Client: The target is a DUF6265 family protein from Longimicrobium sp.; the sequence I have may be only one domain of it. The binder is an 81-residue minibinder.

Target sequence: MHRFSLLCLAVIAAATPSVAQAQQAERPLAQLAFMAGCWRADAGVNQSIEEQWTAADSDVMLAATRYLDKNTGRTRAWEFSRIVADSAGIALMPAPEGTPQGRFRLAPSPAGEARFEDPTHDFPKRIIYRRIDAGTLAVRVDGGEGSAQGAEFRMQSVACPASAGPQD

Starting binder sequence: MKNNFKVSFDDGEVEISNDEEEKIEYLAKQARKILKEKKKAKGGDDITLEDVLENDAGFPYLLDVLLNDEELEKLKELVKE

What does the binding site look like?

Consultant: It is mostly strand surface edged by loops. The target's strands offer Asp42, Gln47, Asp69, Arg76 and the run from Gly150 to Arg154; its loops add Asn46, Phe123, Pro124 and Gln149. So there are greasy patches, charges of both signs and exposed backbone. The starting binder lays its first strand, residues 5 to 8, along the target's 150–154 strand, and sets helix 3, around residues 59 to 66, near Phe123, Gln47 and Arg76. Nothing here has been tested at the bench: the structures and every effect on binding are a model's predictions.

Client: The first variant combines p.Leu62Asp, p.Leu67Ala and p.Glu71Leu. Is it predicted to strengthen or weaken binding to the target?

Consultant: Predicted to weaken it, by a large margin, so the baseline stays as it was. In the baseline, binder Leu62 on helix 3 packs against the target's Phe123 and Gly150, Leu67 makes a backbone hydrogen bond to Arg76, and Glu71 hydrogen-bonds to and packs on Asn46. The variant has no reliably modelled pose, so its new contacts can't be read. A charged Asp facing Phe123 is a plausible problem, but the three substitutions can't be separated.

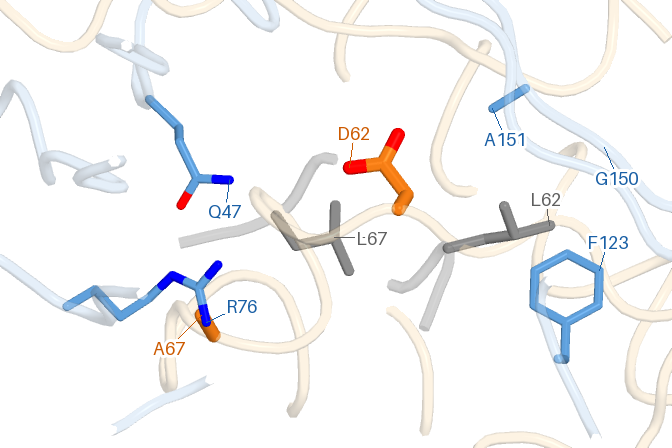
Close-up of p.Leu62Asp and p.Leu67Ala, with the variant laid onto the earlier design's pose, near the target's Gln47, Arg76, Phe123, Gly150 and Ala151; old side chains are gray, new ones orange and target residues blue. The close-ups each come from a single predicted structure, whose polar contacts are dashed; the description keeps to bonds found in a majority of the models.

Client: True or false: p.Asn4Tyr, p.Ile34Val and p.Ala57Tyr together are predicted to strengthen binding.

Consultant: False; predicted binding gets much weaker, and the baseline is kept. Binder Asn4, just before strand 1, uses its side chain to hydrogen-bond to the backbone of the target's Asp42 and pairs backbone to backbone with Arg154. Tyr4 loses both and only packs on Arg154. Tyr57 gains packing on Asp122, while position 34 gives up a marginal touch on Gln149. Binder Asn68 also stops packing on Asp69. The lost hydrogen bonds may outweigh the added aromatic contact, though no single substitution can be blamed.

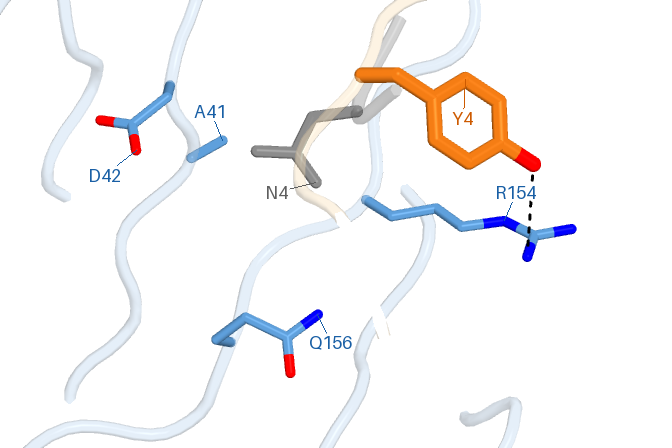
Close-up of p.Asn4Tyr near the target's Ala41, Asp42, Arg154 and Gln156.

Client: Can I order p.Lys2Ser, p.Asp46Ser and p.Leu67Phe together without worrying about losing binding?

Consultant: No, binding is predicted to drop, so none of these is carried forward. Binder residues 2 and 46 have no steady target contact before or after. Phe67 keeps the backbone hydrogen bond to Arg76 and adds one to Gln47. Binder Asp69 trades packing on Arg76 for a salt bridge with it, and Tyr61 comes off Pro124. That one lost contact is a thin explanation; the contacts don't really account for the result.

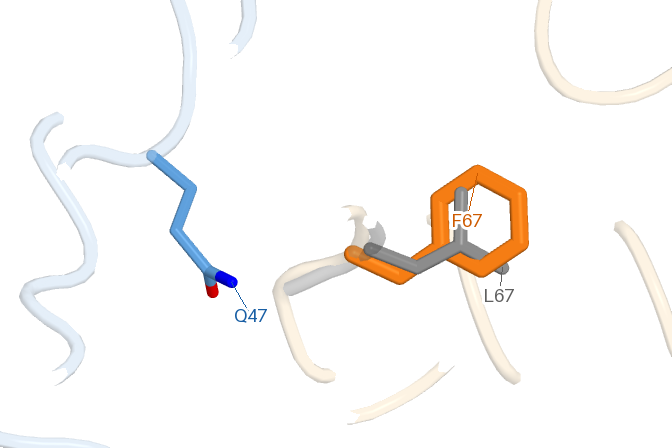
Close-up of p.Leu67Phe near the target's Gln47.

Client: Is predicted binding gained or reduced with p.Ala57Arg, p.Asp64Ser and p.Asn68Tyr together?

Consultant: Reduced, and heavily; the baseline doesn't change. Two of the new side chains look productive: Arg57 forms a salt bridge with the target's Asp122, and Tyr68 hydrogen-bonds to the backbone of Asn46 and packs on Asn46, Asp69 and Arg76. But binder Asp64 had backbone hydrogen bonds to Gln47 and Arg76 plus a salt bridge with Arg76, and Ser64 keeps no steady contact. Binder Glu71 also loses Asn46. Losing the charge pair and the hydrogen bonds around position 64 may cost more than the new contacts return, but the combination leaves that open.

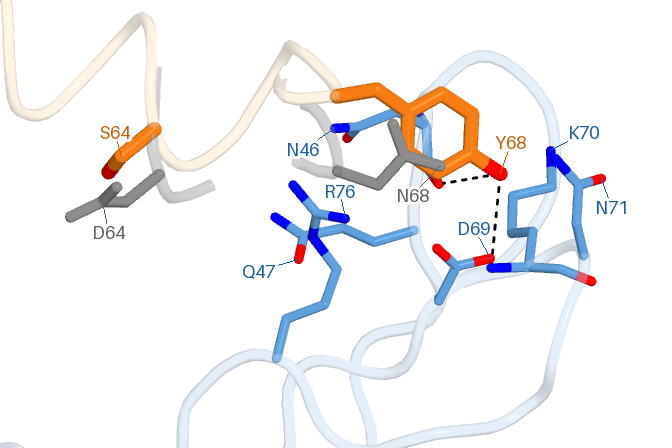
Close-up of p.Asn68Tyr and p.Asp64Ser near the target's Asn46, Gln47, Asp69, Lys70, Asn71 and Arg76.

Client: I am working through a panel of designs and would appreciate your view: is p.Leu62Thr predicted to make the binder stick better to the target?

Consultant: No, it is predicted to make binding worse, and Leu62 stays in the baseline. This is a single substitution, so the effect belongs to position 62. Leu62 packs on the target's Phe123 and Gly150; Thr62 merely grazes Ala151. Tyr61 next door loses Pro124, and a new backbone hydrogen bond from binder Gly58 to Gln149 doesn't make up for it. Thr is smaller and more polar than Leu, which probably suits the greasy surface of Phe123 less well.

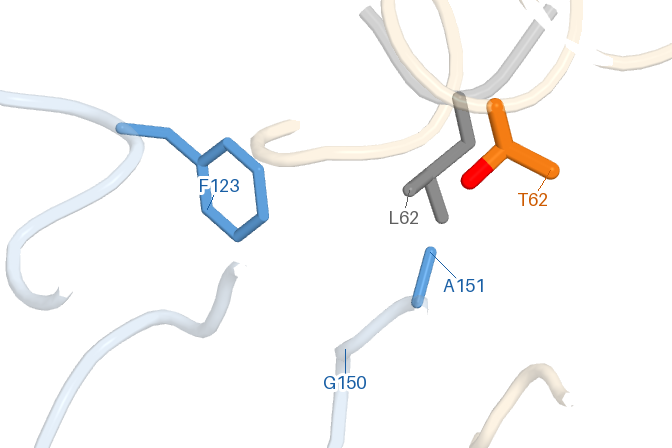
Close-up of p.Leu62Thr near the target's Phe123, Gly150 and Ala151.

Client: Is the p.Phe9Ala variant predicted to strengthen or weaken binding to the target?

Consultant: Predicted to weaken it, and by a lot for one substitution; the baseline keeps Phe9. That residue follows strand 1 and packs on the target's Gln149. Ala9 has only a slight touch on Ala148. The loss spreads: the side chains of binder Asn4 and Ser8 drop their hydrogen bonds to the backbone of Asp42, Ala148 and Gly150, though Ser8 now packs on Gly150. The large ring probably helps hold this end of the strand in place, and Ala is too small to do so.

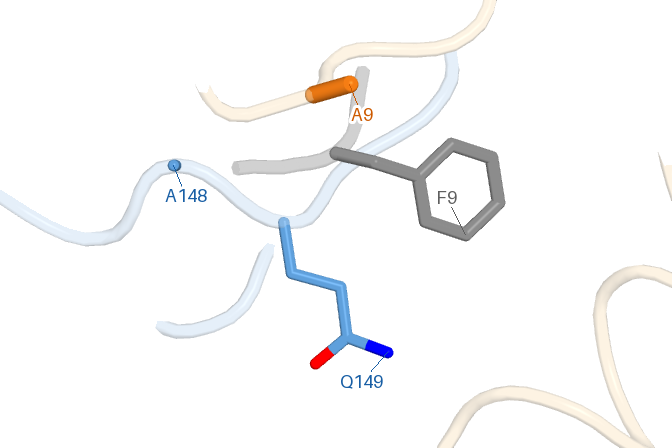
Close-up of p.Phe9Ala near the target's Ala148 and Gln149.

Client: True or false: p.Asn4Glu is predicted to strengthen binding.

Consultant: False; predicted binding is essentially unchanged, and the baseline retains Asn4. Glu4 loses the side-chain hydrogen bond to the backbone of Asp42 but keeps the backbone pairing with the target's Arg154. The side-chain bond therefore seems dispensable, perhaps because a negative charge near Arg154 compensates.

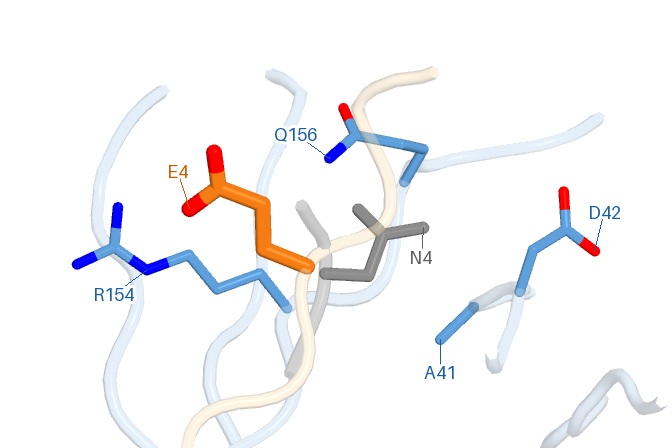
Close-up of p.Asn4Glu near the target's Ala41, Asp42, Arg154 and Gln156.

Client: Can I order p.Leu66Ala, p.Leu67Trp and p.Asn68Asp together without worrying about losing binding?

Consultant: No, binding is predicted to drop sharply, and the baseline stands. Before the change, binder Leu66 only brushes Ala43 and Gln47, Leu67 gives its backbone hydrogen bond to Arg76, and Asn68 hydrogen-bonds to and packs on the target's Asp69. The variant's pose is too uncertain to read. Asp68 would bring a negative charge up to the negative Asp69, a likely source of repulsion, but the other two substitutions may contribute as much.

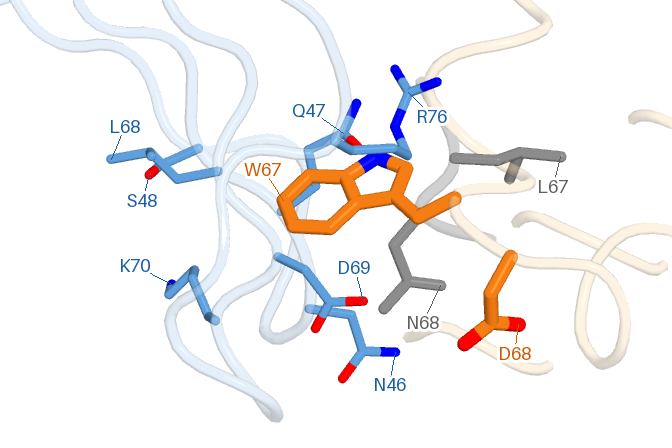
Close-up of p.Leu67Trp and p.Asn68Asp, with the variant laid onto the earlier design's pose, near the target's Asn46, Gln47, Ser48, Leu68, Asp69, Lys70 and Arg76.

Client: Is predicted binding gained or reduced with p.Lys6Gln, p.Ser8Glu and p.Leu66His together?

Consultant: Reduced, again by a large margin, with no change to the baseline. Binder Lys6 pairs backbone to backbone with the target's Glu152, its positive charge close to that of Arg154. Ser8 pairs with Gly150 in the same way, and its side chain hydrogen-bonds to the backbone of Ala148 and Gly150. No trustworthy pose comes out for the variant. Glu8 is bulkier and charged where a small Ser fits closely, which may be the trouble, but this set can't isolate it.

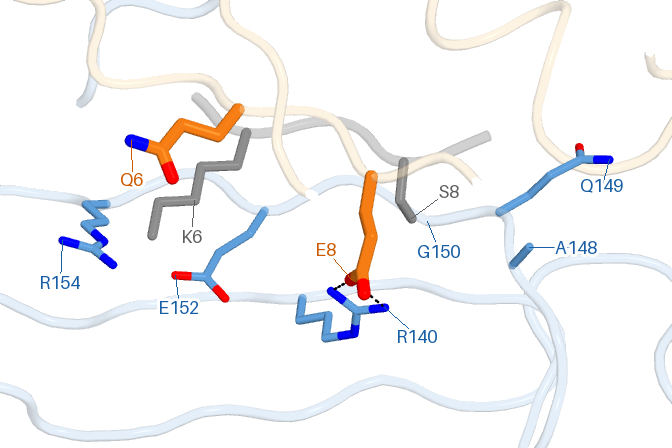
Close-up of p.Ser8Glu and p.Lys6Gln near the target's Arg140, Ala148, Gln149, Gly150, Glu152 and Arg154.

Client: On its own, is p.Lys6Tyr predicted to make the binder stick better to the target?

Consultant: No, predicted binding stays roughly where it was, so Lys6 remains in the baseline. Tyr6 keeps the backbone pairing with Glu152 and swaps a like-charge approach to the target's Arg154 for packing on it. Binder Asn68 loses its packing on Asp69. The small gain and small loss may cancel.

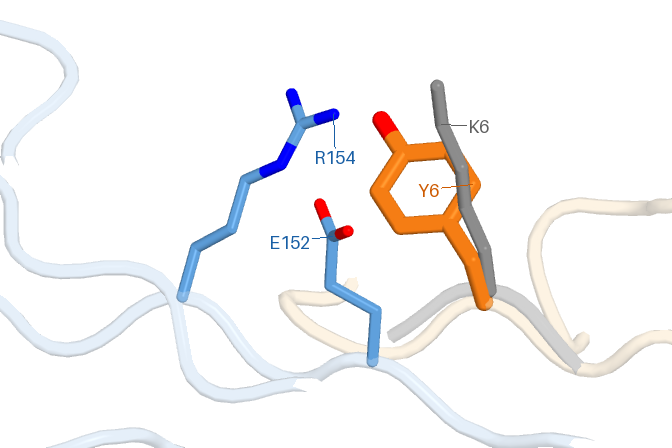
Close-up of p.Lys6Tyr near the target's Glu152 and Arg154.

Client: Is the variant with p.Lys6Trp, p.Val7Met and p.Glu70Asp predicted to strengthen or weaken binding to the target?

Consultant: Predicted to weaken it; the baseline is unaltered. Trp6 keeps the backbone pairing with Glu152 and packs on the target's Arg154. Met7 touches Gly150 and Ala151 as lightly as Val7 did, and Asp70 gives up a faint contact with Asn71. Phe9 even gains a backbone pairing with Ala148. The one visible cost is binder Glu13 drifting close to Glu152, where like charges should repel. That is a weak clue, and the cause stays unclear.

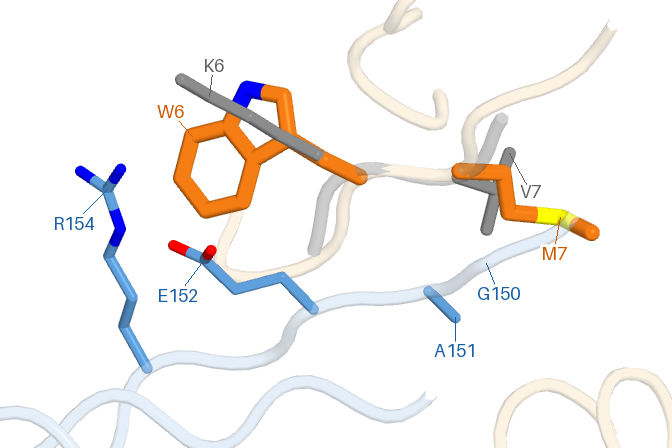
Close-up of p.Lys6Trp and p.Val7Met near the target's Gly150, Ala151, Glu152 and Arg154.

Client: True or false: p.Val65Ile is predicted to strengthen binding.

Consultant: True, predicted binding improves, and Ile65 joins the baseline. Binder Val65, on helix 3, contributes a backbone hydrogen bond to the target's Gln47. Ile65 keeps that and also packs on Phe153, while binder Phe5 picks up Ala41. The slightly larger greasy side chain probably covers more of the aromatic Phe153.

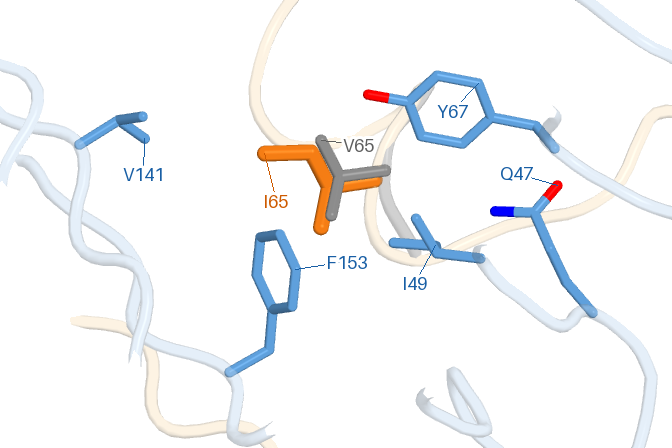
Close-up of p.Val65Ile near the target's Gln47, Ile49, Tyr67, Val141 and Phe153.

Client: With Ile65 in place, can I order p.Phe5Gln, p.Ser17Pro and p.Lys23Leu together without worrying about losing binding?

Consultant: Yes, binding is predicted to improve, and all three substitutions enter the baseline alongside Ile65. Gln5 gives up Ala41 and Ile49 but still packs on the target's Asp42, Ala43 and Phe153, adds Gly44, and hydrogen-bonds to Gly44's backbone. Leu23, on helix 1, goes from a slight touch on Ala43 to packing on Gly44 and Val45, which Pro17 also grazes. Ile65 now reaches Tyr67, Leu66 reaches Phe153 and Asn68 reaches Gln47, while Leu62 loses Gly150. Leu23 meeting Val45 is a sensible greasy match, but the gain belongs to the set.

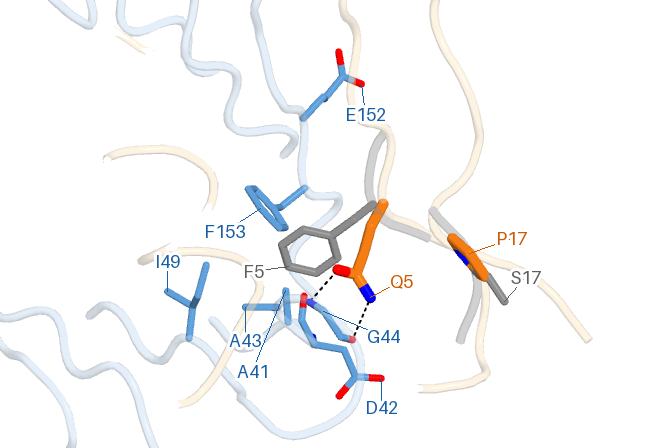
Close-up of p.Phe5Gln and p.Ser17Pro near the target's Ala41, Asp42, Ala43, Gly44, Ile49, Glu152 and Phe153.

Client: Is predicted binding gained or reduced with p.Ala57Ser, p.Asp64Gly and p.Leu67Met together?

Consultant: Neither; it's predicted to be unchanged, and the baseline is kept. Gly64 loses the salt bridge with the target's Arg76 and the backbone hydrogen bond to Gln47, but keeps the backbone one to Arg76. Met67 adds a backbone hydrogen bond to Gln47, and Ser57 packs on Asp122. Those additions may offset the lost charge pair.

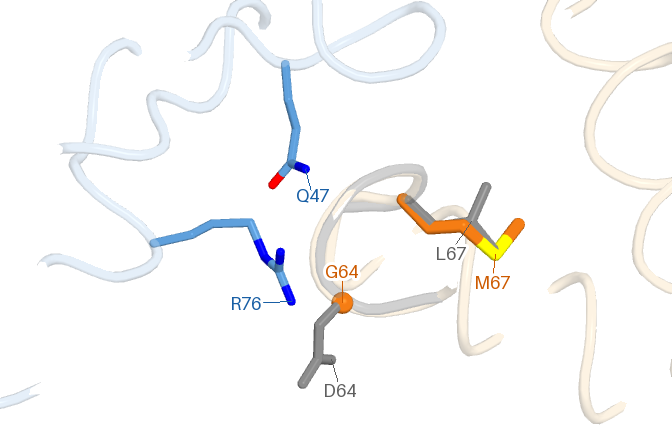
Close-up of p.Asp64Gly and p.Leu67Met near the target's Gln47 and Arg76.

Client: And p.Ala57Ser alone: is it predicted to make the binder stick better to the target?

Consultant: No, predicted binding stays about where it was, and Ala57 remains. Ser57 hydrogen-bonds to the target's Asp122, including its backbone, where Ala57 only skims Asp122 and Phe123. Binder Asp56 and Gly58 also gain hydrogen bonds to Gln149. These polar contacts may simply replace ones with water, leaving little net benefit.

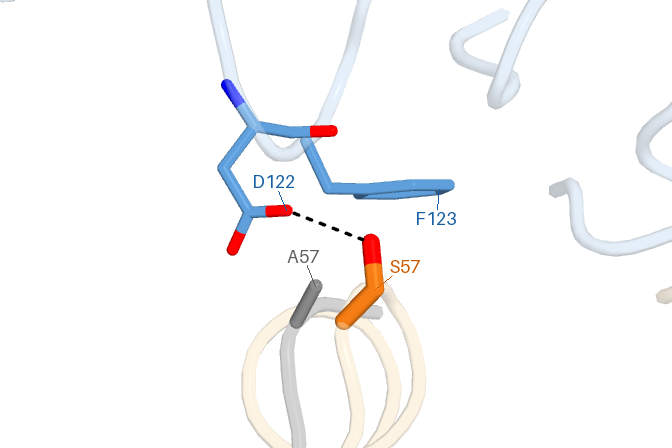
Close-up of p.Ala57Ser near the target's Asp122 and Phe123.

Client: Is the p.Leu62Ile variant predicted to strengthen or weaken binding to the target?

Consultant: Neither; predicted binding stays about the same, and Leu62 is retained. Ile62 still packs on the target's Phe123 and regains Gly150, while Leu66 adds Gly44. Ile is as large and as greasy as Leu, which probably explains why the swap is tolerated.

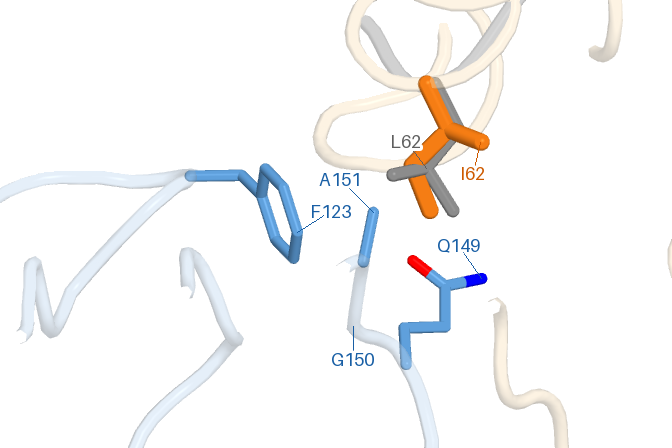
Close-up of p.Leu62Ile near the target's Phe123, Gln149, Gly150 and Ala151.

Client: True or false: p.Asn4Asp, p.Phe59Lys and p.Asp64Ser together are predicted to strengthen binding.

Consultant: False; predicted binding gets weaker, and the baseline holds. Asp4 keeps both the backbone pairing with and the packing on the target's Arg154, and Lys59 packs on Gln149, which Phe59 barely reached. Ser64 keeps a backbone hydrogen bond to Arg76 but loses the one to Gln47 and the salt bridge. Tyr61 leaves Pro124, Ile65 leaves Tyr67 and Asn68 leaves Gln47, despite new contacts from binder Asp10, Leu62 and Leu66. The lost charge pair may contribute, but Gly64 lost it too, in a set that held steady, so the cause remains open.

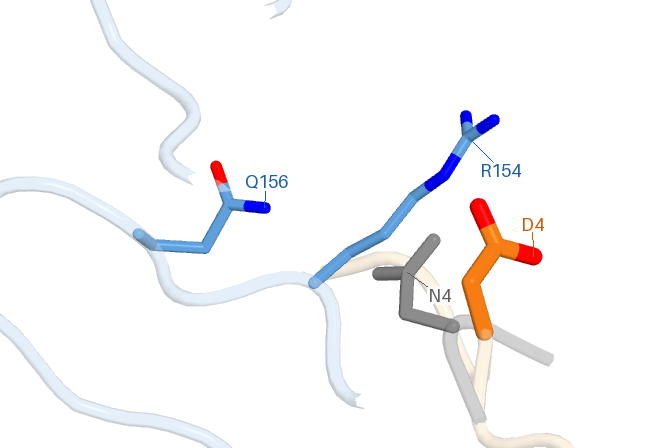
Close-up of p.Asn4Asp near the target's Arg154 and Gln156.

Client: Can I order p.Leu62Thr in the current baseline without worrying about losing binding?

Consultant: No, binding is predicted to drop, as it did when Thr62 was placed in the starting design; Leu62 stays. Thr62 has no steady contact, so packing on the target's Phe123 is gone. Gln5 and Leu23 also come off Gly44, and Asp64 loses its backbone hydrogen bond to Gln47. New packing by Val7 on Ala151 and Leu66 on Gly44 doesn't compensate. The smaller, more polar side chain again looks like a poor match for Phe123.

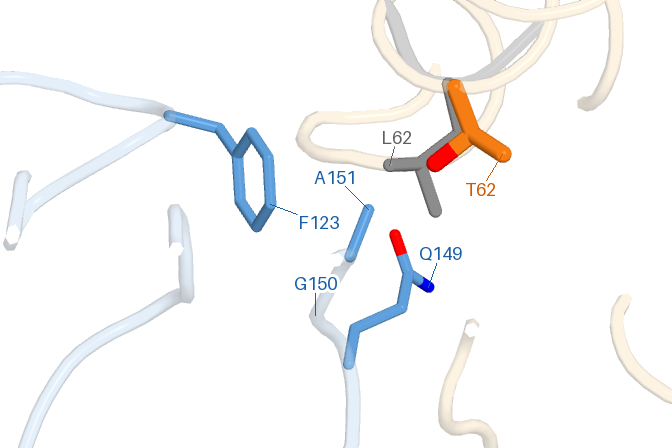
Close-up of p.Leu62Thr near the target's Phe123, Gln149, Gly150 and Ala151.

Client: Which design comes out best overall, then?

Consultant: The current baseline: the starting design plus p.Val65Ile, p.Phe5Gln, p.Ser17Pro and p.Lys23Leu. It is predicted to bind far better than the start.

Final binder sequence: MKNNQKVSFDDGEVEIPNDEEELIEYLAKQARKILKEKKKAKGGDDITLEDVLENDAGFPYLLDILLNDEELEKLKELVKE

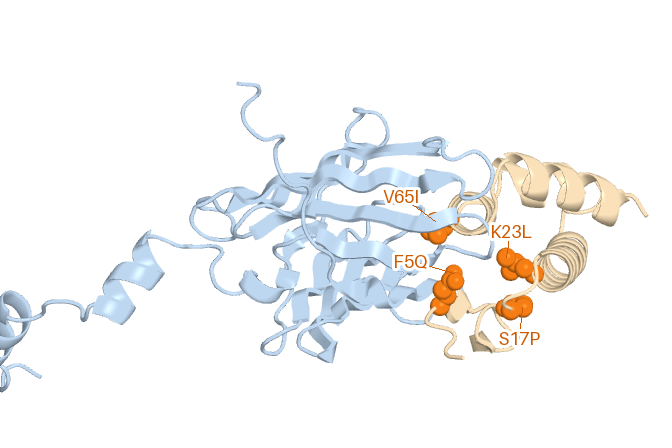
The whole final complex, with the target pale blue, the binder pale orange and the side chains that differ from the start shown as orange spheres.

Client: What does this target want from a binder?

Consultant: The predictions favor a large greasy side chain at binder position 62, facing the target's Phe123: Leu and Ile do equally well, Thr fails in both settings, and Asp appears only in a failed set. They favor keeping Phe9 against Gln149, since Ala costs a great deal. At 65, Ile beats Val, probably by covering Phe153.

Along strand 1, backbone pairing with Gly150, Glu152 and Arg154 recurs in the better designs. Position 4 accepts Asn or Glu, and position 6 accepts Lys or Tyr. A small Ser at 8 looks sensible, though Glu there was tried only in company. Gln5, Pro17 and Leu23 are favored as a set around Gly44 and Val45; their separate shares are unknown.

Asp64 opposite Arg76 is reasonable to keep: Ser64 appears in two weaker sets, yet Gly64 sits in a neutral one. At 68, Asn suits Asp69, and a negative charge there is best avoided on general grounds. Finally, new contacts alone are a poor guide: Ser57 gains hydrogen bonds to Asp122 with no predicted benefit.